The starting design is an 85-residue minibinder that lays its fourth strand alongside a strand of its target, a dipeptidase from Paenibacillus.

Target: MEPANGGISRYGIRFIERLNKLGIIVDTGHCGKQTTLDACRYSQTPVVASHTGVEAIFPHERCKSDEEILAIAGTGGVIGIFAMPWFVHSDPNHTTIDHVLDHMDYVVKLVGVDHVGIGTDWPMSDVMWALVYFKEHIAPKLGFAPGDGPSTETVAGLEKYSYFNNFTRGLVARGYSDGEIAKLMGGNWLRVFEQICG

Starting design: GLDDIKAVRTRFYWRDEDGDEQVVIFNYFADGSGDGDDDFDSLDDYLDFIEDYLKDNPDIEYAEIDAFDDPDLDSDDYLSFYWFG

Folding the sequences together gives this model.
């Protein structure tokens, strides 16, 4: 059967394979559906979406469809739910942490708790900061820390420290276990980072 | 998509002796429009250069490689690849 253009380029395949050999993380946070699916098909390491949302909840070009979410999880990767109004809710002035958690719940129901994380802005240095912060400040606690004051972030209840506190409180309120919260708050990212880069 | 890579941007990051973050950028353009330090004959030559640069510069702390299906590097539509030292 001749794959005249099955959405797959031999050049693109070789490109991914060369980068996989360098221990490089493949991130679909900025790419469309077909590129995401192609990356998942041909990457020999887990594929991630560093910051995205769920298209089924909020139909936006930057959000991932069920098919893409299943493909990313199928590589062993992580879908990062980005806590920004444009990814989670149609009214950015009334977006709350519960809207962000709705996206996380959806992905957990679709692919399980091992493939979901907190999304961060590009560049990847923000992901590294979150992983270091998780290891030093969140994993030992697995609970709420005091908020440092009112958040002025674009998603209500999300500021740097409030971001982690409010996420943890929301996940407890939704019935997640301590082990599941540890995965969702950074453990899944750490797993993938260590697997690819370690 | 990846079936039509038109440009690749690589950013290498490190901290200098004063602790200040530094970056150097190397671009590949499939249409041959690159010049100076961005004058690469093929994507394979570009990737060979990137690999050699990492080997030759052990102070690099991390890198991001972005692949575009558009020669416009301001495009928000790209596949990213992250390397950590």
């Amino acid at each position: 059967m001749e794959p005249a253009n099955g959405g797959i380029s031999r050049y693109g395949i070789r490109f991914i394979e060369r980068l996989n050999k360098l221990g490089i993380i493949v991130d679909t946070g900025h790419c469309g559906k077909q590129t995401t699916l192609d990356a998942c098909r041909y990457s020999q390491t887990p594929v991630v979406a560093s910051h995205t949302g769920v298209e089924a909840i909020f139909p936006h070009e930057r959000c991932k469809s069920d098919e893409e979410i299943l493909a990313i999880a199928g590589t062993g990767g992580v879908i990062g739910i980005f806590a920004m109004p444009w990814f989670v809710h149609s009214d950015p002035n009334h977006t709350t942490i519960d809207h962000v958690l709705d996206h996380m719940d959806y992905v957990v129901k679709l692919v399980g708790v091992d493939h979901v994380g907190i999304g961060t802005d590009w560049p990847m240095s923000d992901v590294m900061w979150a992983l270091v912060y998780f290891k030093e400040h969140i994993a030992p606690k697995l609970g709420f820390a005091p908020g440092d004051g009112p958040s002025t972030e674009t998603v209500a209840g999300l500021e740097k420290y409030s971001y982690f506190n409010n996420f943890t409180r929301g996940l407890v309120a939704r019935g997640y276990s301590d082990g599941e919260i540890a995965k969702l708050m950074g453990g899944n990212w750490l797993r993938v980072f260590e697997q690819i880069c370690g | 998509g990846l079936d039509d890579i038109k440009a690749v941007r690589t950013r290498f990051y490190w901290r200098d002796e004063d602790g200040d973050e530094q970056v150097v950028i190397f671009n590949y353009f499939a249409d041959g429009s690159g010049d100076g330090d961005d004058d690469f004959d093929s994507l394979d030559d570009y990737l060979d250069f990137i690999e050699d640069y990492l080997k030759d510069n052990p102070d690099i702390e991390y890198a991001e490689i972005d692949a575009f299906d558009d020669p416009d590097l301001d495009s928000d539509d790209y596949l990213s690849f992250y390397w950590f030292g």

Binder S80 and Y82 form backbone hydrogen bonds with target D27 and I25, while binder F81 sits among target F15, I16, L19, I24 and V26. The binder's first helix offers D44, D48 and E51 as salt-bridge partners to target R18, and a loop meets target H30. All structures and binding outcomes here are computed, not measured. Each mutant is made from the baseline, the best design so far.

## Mutant 1: F84M

Binder F84, in strand 4, rests against target I25, M128, F193 and C197. In predicted binding, F84M is neither a gain nor a loss, and the baseline stands. Methionine keeps only target F193, suggesting that the ring's wider reach is dispensable.

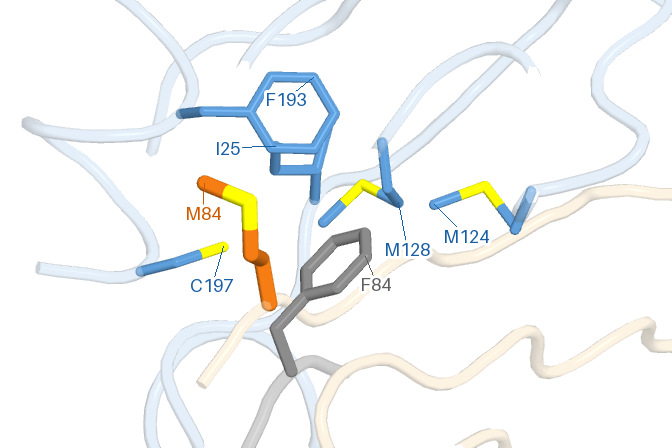
F84M, with the old side chain gray, the new one orange, and target I25, M128, F193 and C197 blue. Each close-up shows one of several predicted models, with close polar atoms joined by dashes; the text follows the consensus of the predictions, so the two can differ.

## Mutant 2: I5V

Binder loop residue I5 touches target F15. With I5V, predicted affinity holds, and isoleucine stays. The shorter valine makes no lasting contact, so this one appears to contribute little.

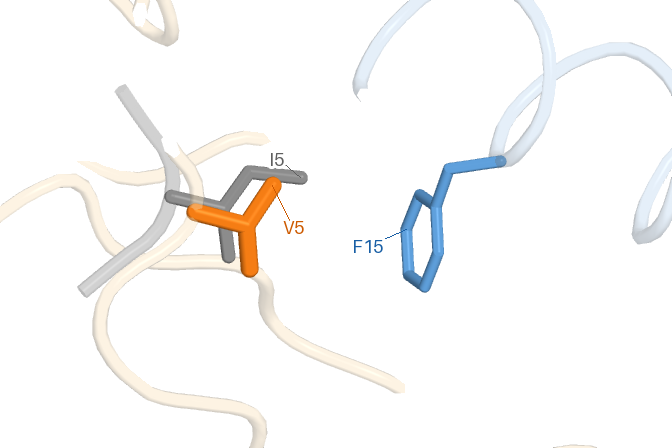
I5V beside target F15.

## Mutant 3: Y78S

Binder loop residue Y78 lies against target H30 and hydrogen-bonds to it through both backbone and side chain. Y78S is modelled as equivalent to the baseline and is set aside. Serine keeps only the backbone bond, and binder D76 loses its salt bridge to target R62, apparently at little cost.

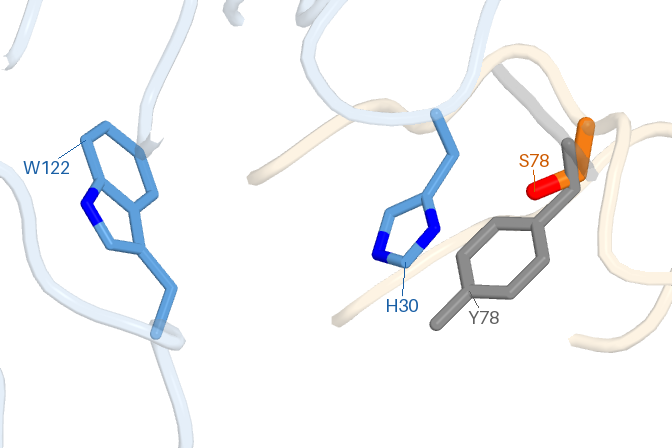
Y78S with target H30 and W122.

## Mutant 4: R11K

Binder R11, in strand 1, has no persistent target contact. R11K ranks level with the baseline for predicted binding and is not kept. Lysine retains the charge and likewise finds no partner.

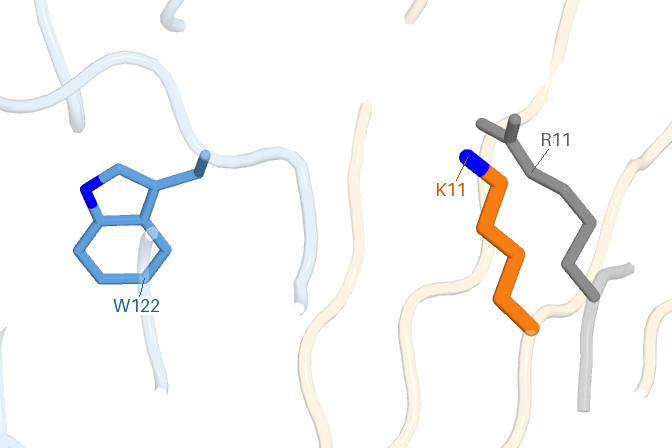
R11K with target W122.

## Mutant 5: D76A

Binder loop residue D76 hydrogen-bonds to target H30 and pairs with target R62. Predicted binding under D76A is preserved, and the baseline stays. Alanine merely grazes the histidine; the lost polar bonds may scarcely have repaid the cost of displacing water.

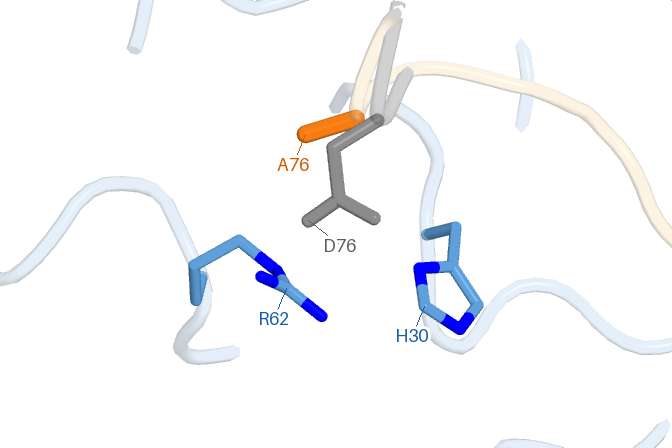
D76A with target H30 and R62.

## Mutant 6: Q22R/Y53F

Neither binder Q22, in strand 2, nor Y53, in helix 1, engages the target. Q22R/Y53F is predicted to leave binding unchanged and is not adopted. Both new side chains also remain off the interface.

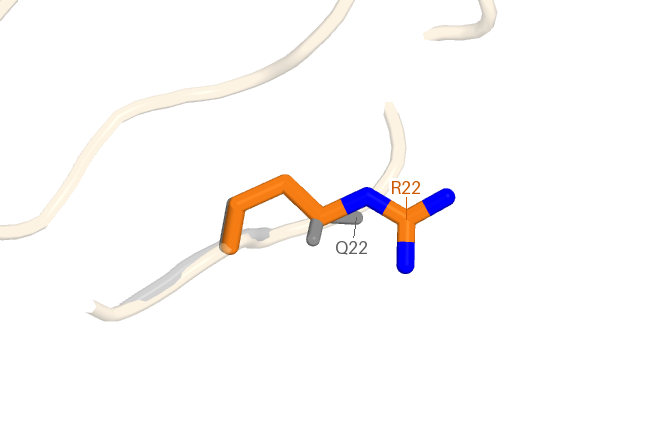
Q22R, with the old binder overlaid on the new pose and no target residue near enough to draw.

## Mutant 7: R9L

Binder R9, in strand 1, has no regular target partner. R9L brings neither gain nor loss in computed binding, so arginine remains. Leucine finds no target surface to settle on, which probably explains the indifference.

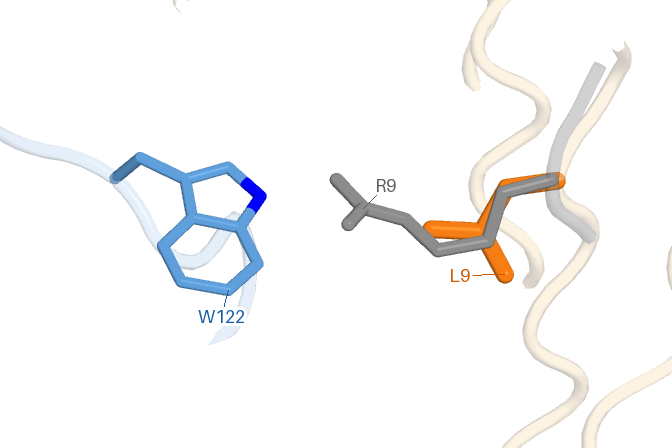
R9L with target W122.

## Mutant 8: Y78N/Y82H

Binder Y78 contacts target H30, while Y82, in strand 4, bonds to target I25 and D27 and leans on target W122. With Y78N/Y82H, predicted affinity rises, making this the baseline. N78 keeps only its backbone bond, H82 reproduces the tyrosine's contacts, and binder F84 now reaches target W122. The compact, polar imidazole may suit the neighbouring carboxylate, but this mutant alone cannot apportion credit.

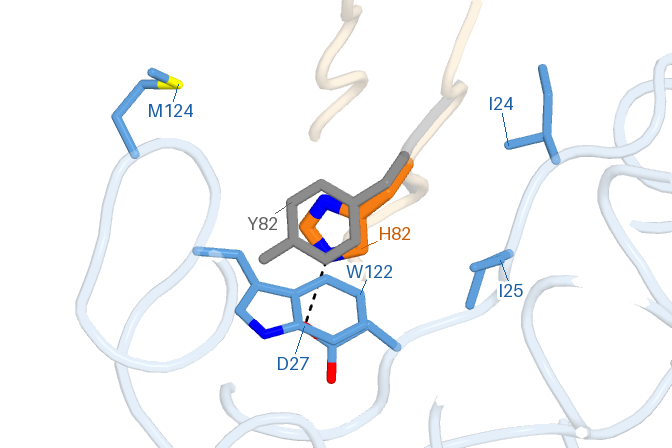
Y82H with target I25, D27 and W122.

## Mutant 9: I65V

Binder I65, in strand 3, presses against target L19. I65V is modelled as a compromised binder and is dropped. Valine only skims target F15 and L19, suggesting that the missing carbon leaves the hydrophobic cluster underfilled.

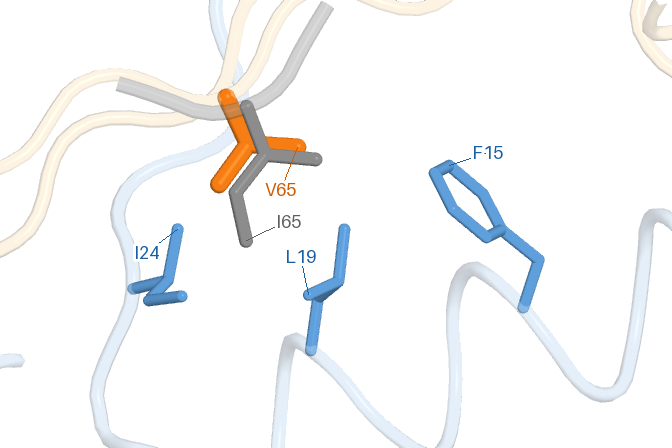
I65V with target F15, L19 and I24.

## Mutant 10: D3N

In this baseline, binder loop residue D3 hydrogen-bonds to target G6, G7 and S9. D3N ranks equally for predicted binding and is not retained. The bonds from its backbone to target G7 and S9 survive, so the charge seems unnecessary.

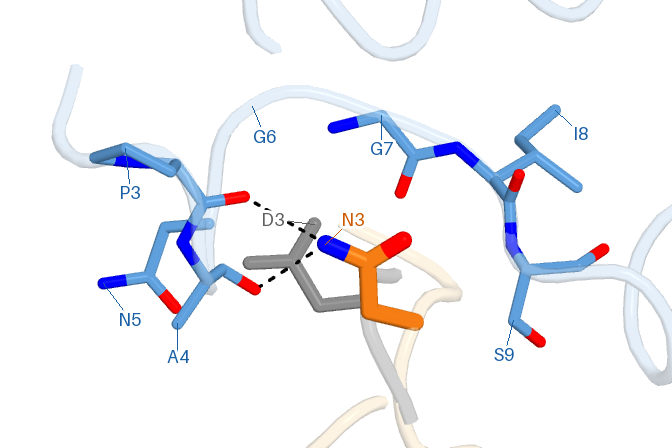
D3N with target G6, G7, I8 and S9.

## Mutant 11: F81L

Binder F81, in strand 4, nestles among target F15, I16, L19, I24 and V26. Predicted binding under F81L is impaired, and phenylalanine stays. Leucine misses target I16, and binder L43 and L79 lose target Y11 and T28, respectively. A smaller aliphatic group probably fills this hollow less well than the ring.

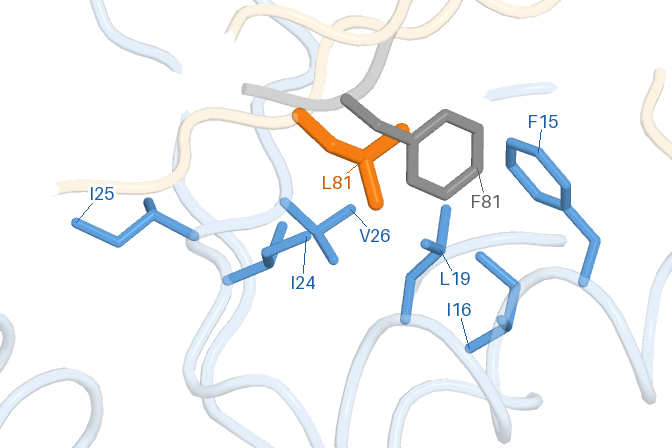
F81L among target F15, I16, L19, I24 and V26.

## Mutant 12: D3Q/I65R

Binder D3 bonds to the target around G7, and binder I65 touches target L19. D3Q/I65R is predicted to make a far poorer binder and is discarded. No reliable bound arrangement emerges, so new contacts cannot be read. A charge forced into the hydrophobic cluster is a plausible cause, although the substitutions are not tested separately.

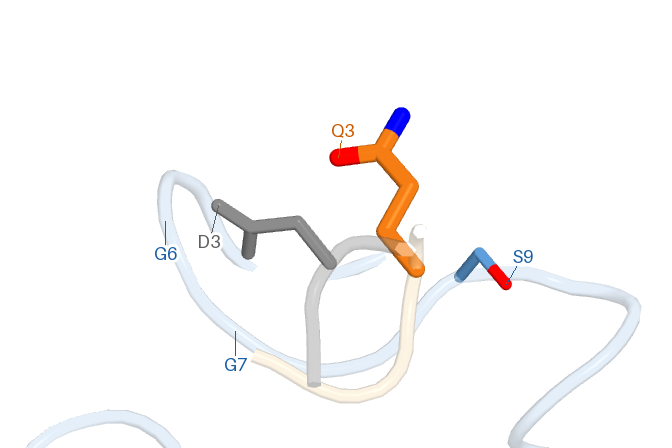
D3Q with target G6, G7 and S9.

## Mutant 13: W83Y

Binder W83, in strand 4, lies on target I24. In predicted binding, W83Y is an improvement, and it joins the baseline. Tyrosine keeps that contact, while binder F81 loses its own with target I24. The smaller ring may fit more easily, but the contacts do not explain the gain.

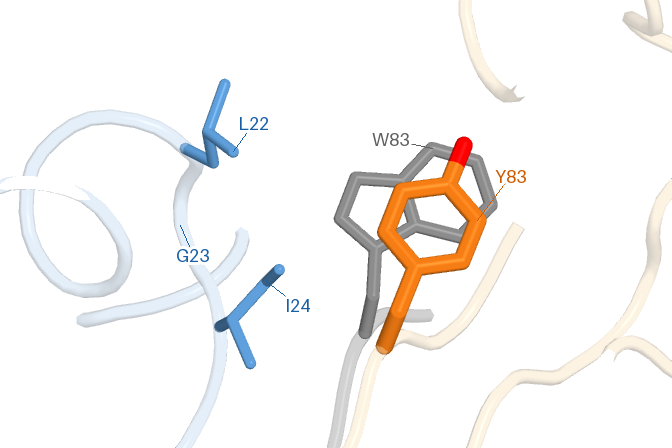
W83Y with target L22, G23 and I24.

## Mutant 14: D44E

Binder D44, in helix 1, meets target R18 through a salt bridge and a backbone hydrogen bond. With D44E, expected affinity holds, and aspartate stays. Glutamate keeps just the salt bridge, suggesting that either acid's length will serve.

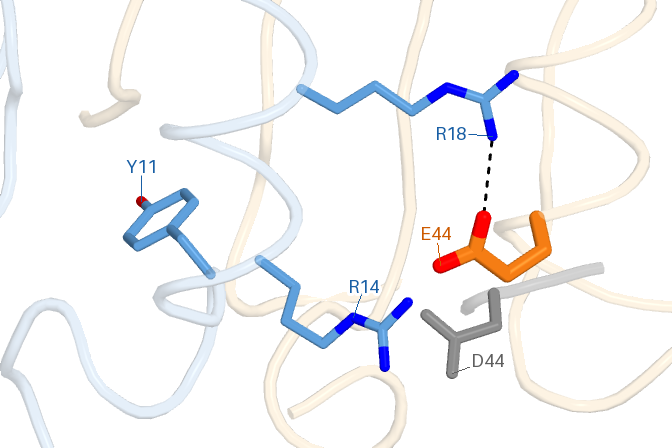
D44E with target Y11, R14 and R18.

## Mutant 15: H82N

Binder H82 pairs with the backbone of target I25, hydrogen-bonds to target D27, and lies against target D27 and W122. H82N is modelled as a weaker binder and is rejected. Asparagine retains target I25 and W122 but loses the aspartate. Tyrosine and histidine both reach it, so the shorter amide probably falls short of a useful bond.

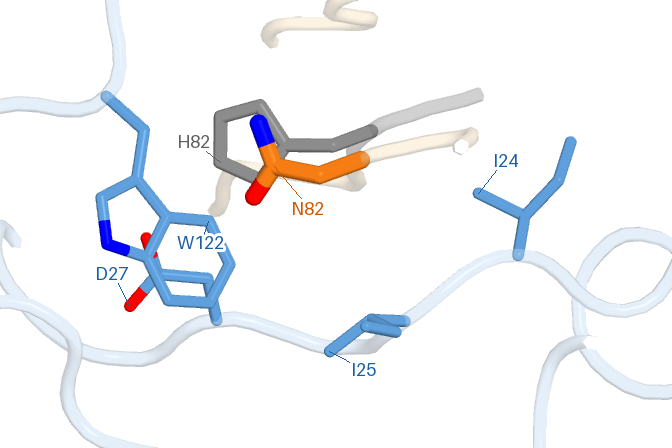
H82N with target I25, D27 and W122.

## Mutant 16: Y62W

Binder Y62, in strand 3, rests on target P123. Y62W ranks alongside the baseline for predicted binding and is passed over. Tryptophan makes the same contact; either aromatic face seems sufficient to cover the proline.

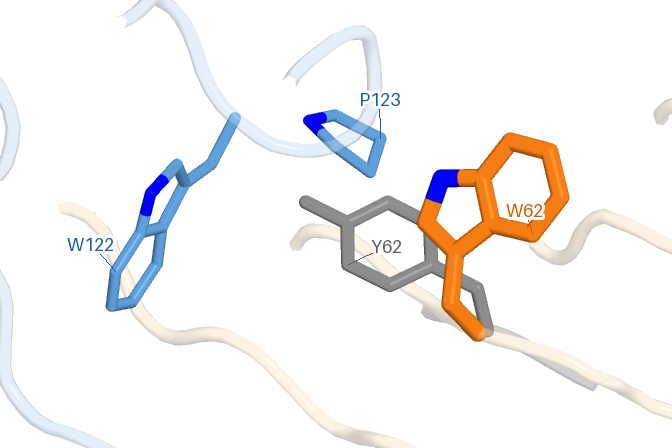
Y62W with target W122 and P123.

## Mutant 17: N78Y

In the current baseline, binder N78 only brushes target H30 and C31. Predicted binding under N78Y is improved, and the reversion is carried forward. Tyrosine restores packing and hydrogen bonding with target H30, binder D76 gains a backbone bond to the same residue, and binder S80 settles against target D27.

The ring may steady the loop, though Y78S is neutral in the starting design, so its value seems to depend on context. The result also points to Y82H as the source of the gain in mutant 8, without isolating it.

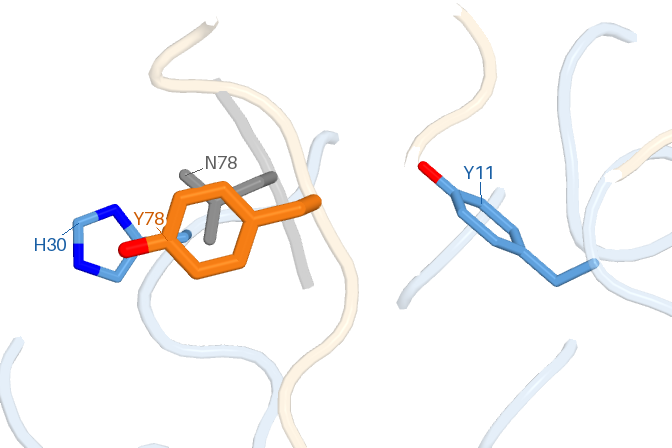
N78Y with target Y11 and H30.

## Mutant 18: F81M

Binder F81 now contacts target F15, I16, L19 and V26. F81M is predicted to leave a far poorer binder and is not kept. Methionine gains target I24 but, like leucine, misses target I16, and the binder shifts on the target. The rigid ring probably both fills the hollow and fixes the binder's position.

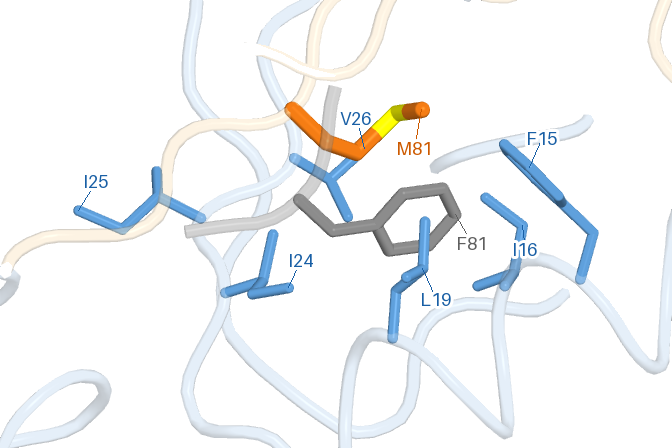
F81M among target F15, I16, L19, I24 and V26.

## What the target wants

The best design carries Y82H/W83Y and is predicted to bind far better than the start, with a confidently modelled interface.

Final design: GLDDIKAVRTRFYWRDEDGDEQVVIFNYFADGSGDGDDDFDSLDDYLDFIEDYLKDNPDIEYAEIDAFDDPDLDSDDYLSFHYFG

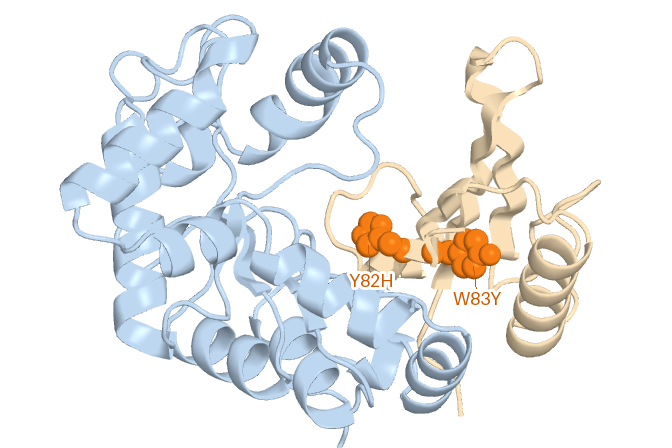
The final complex, with the target pale blue, the binder pale orange, and side chains that differ from the start as orange spheres.

The predictions favor a binder strand paired with target I25 and D27, together with close hydrophobic packing around target F15, I16 and L19. That patch is best served by phenylalanine at binder position 81 and isoleucine at 65. Binder position 82 calls for a ring that can hydrogen-bond to target D27 while lying on target W122, with histidine the likely preference. Tyrosine is favored over tryptophan at binder position 83 and, in that setting, over asparagine at 78, beside target H30.

The predictions are more tolerant at binder positions 5, 62, 76 and 84, and accept either acid at 44 opposite target R18. They disfavor leucine or methionine at 81, a short amide at 82, and a smaller side chain at 65, where a charge is probably also best avoided.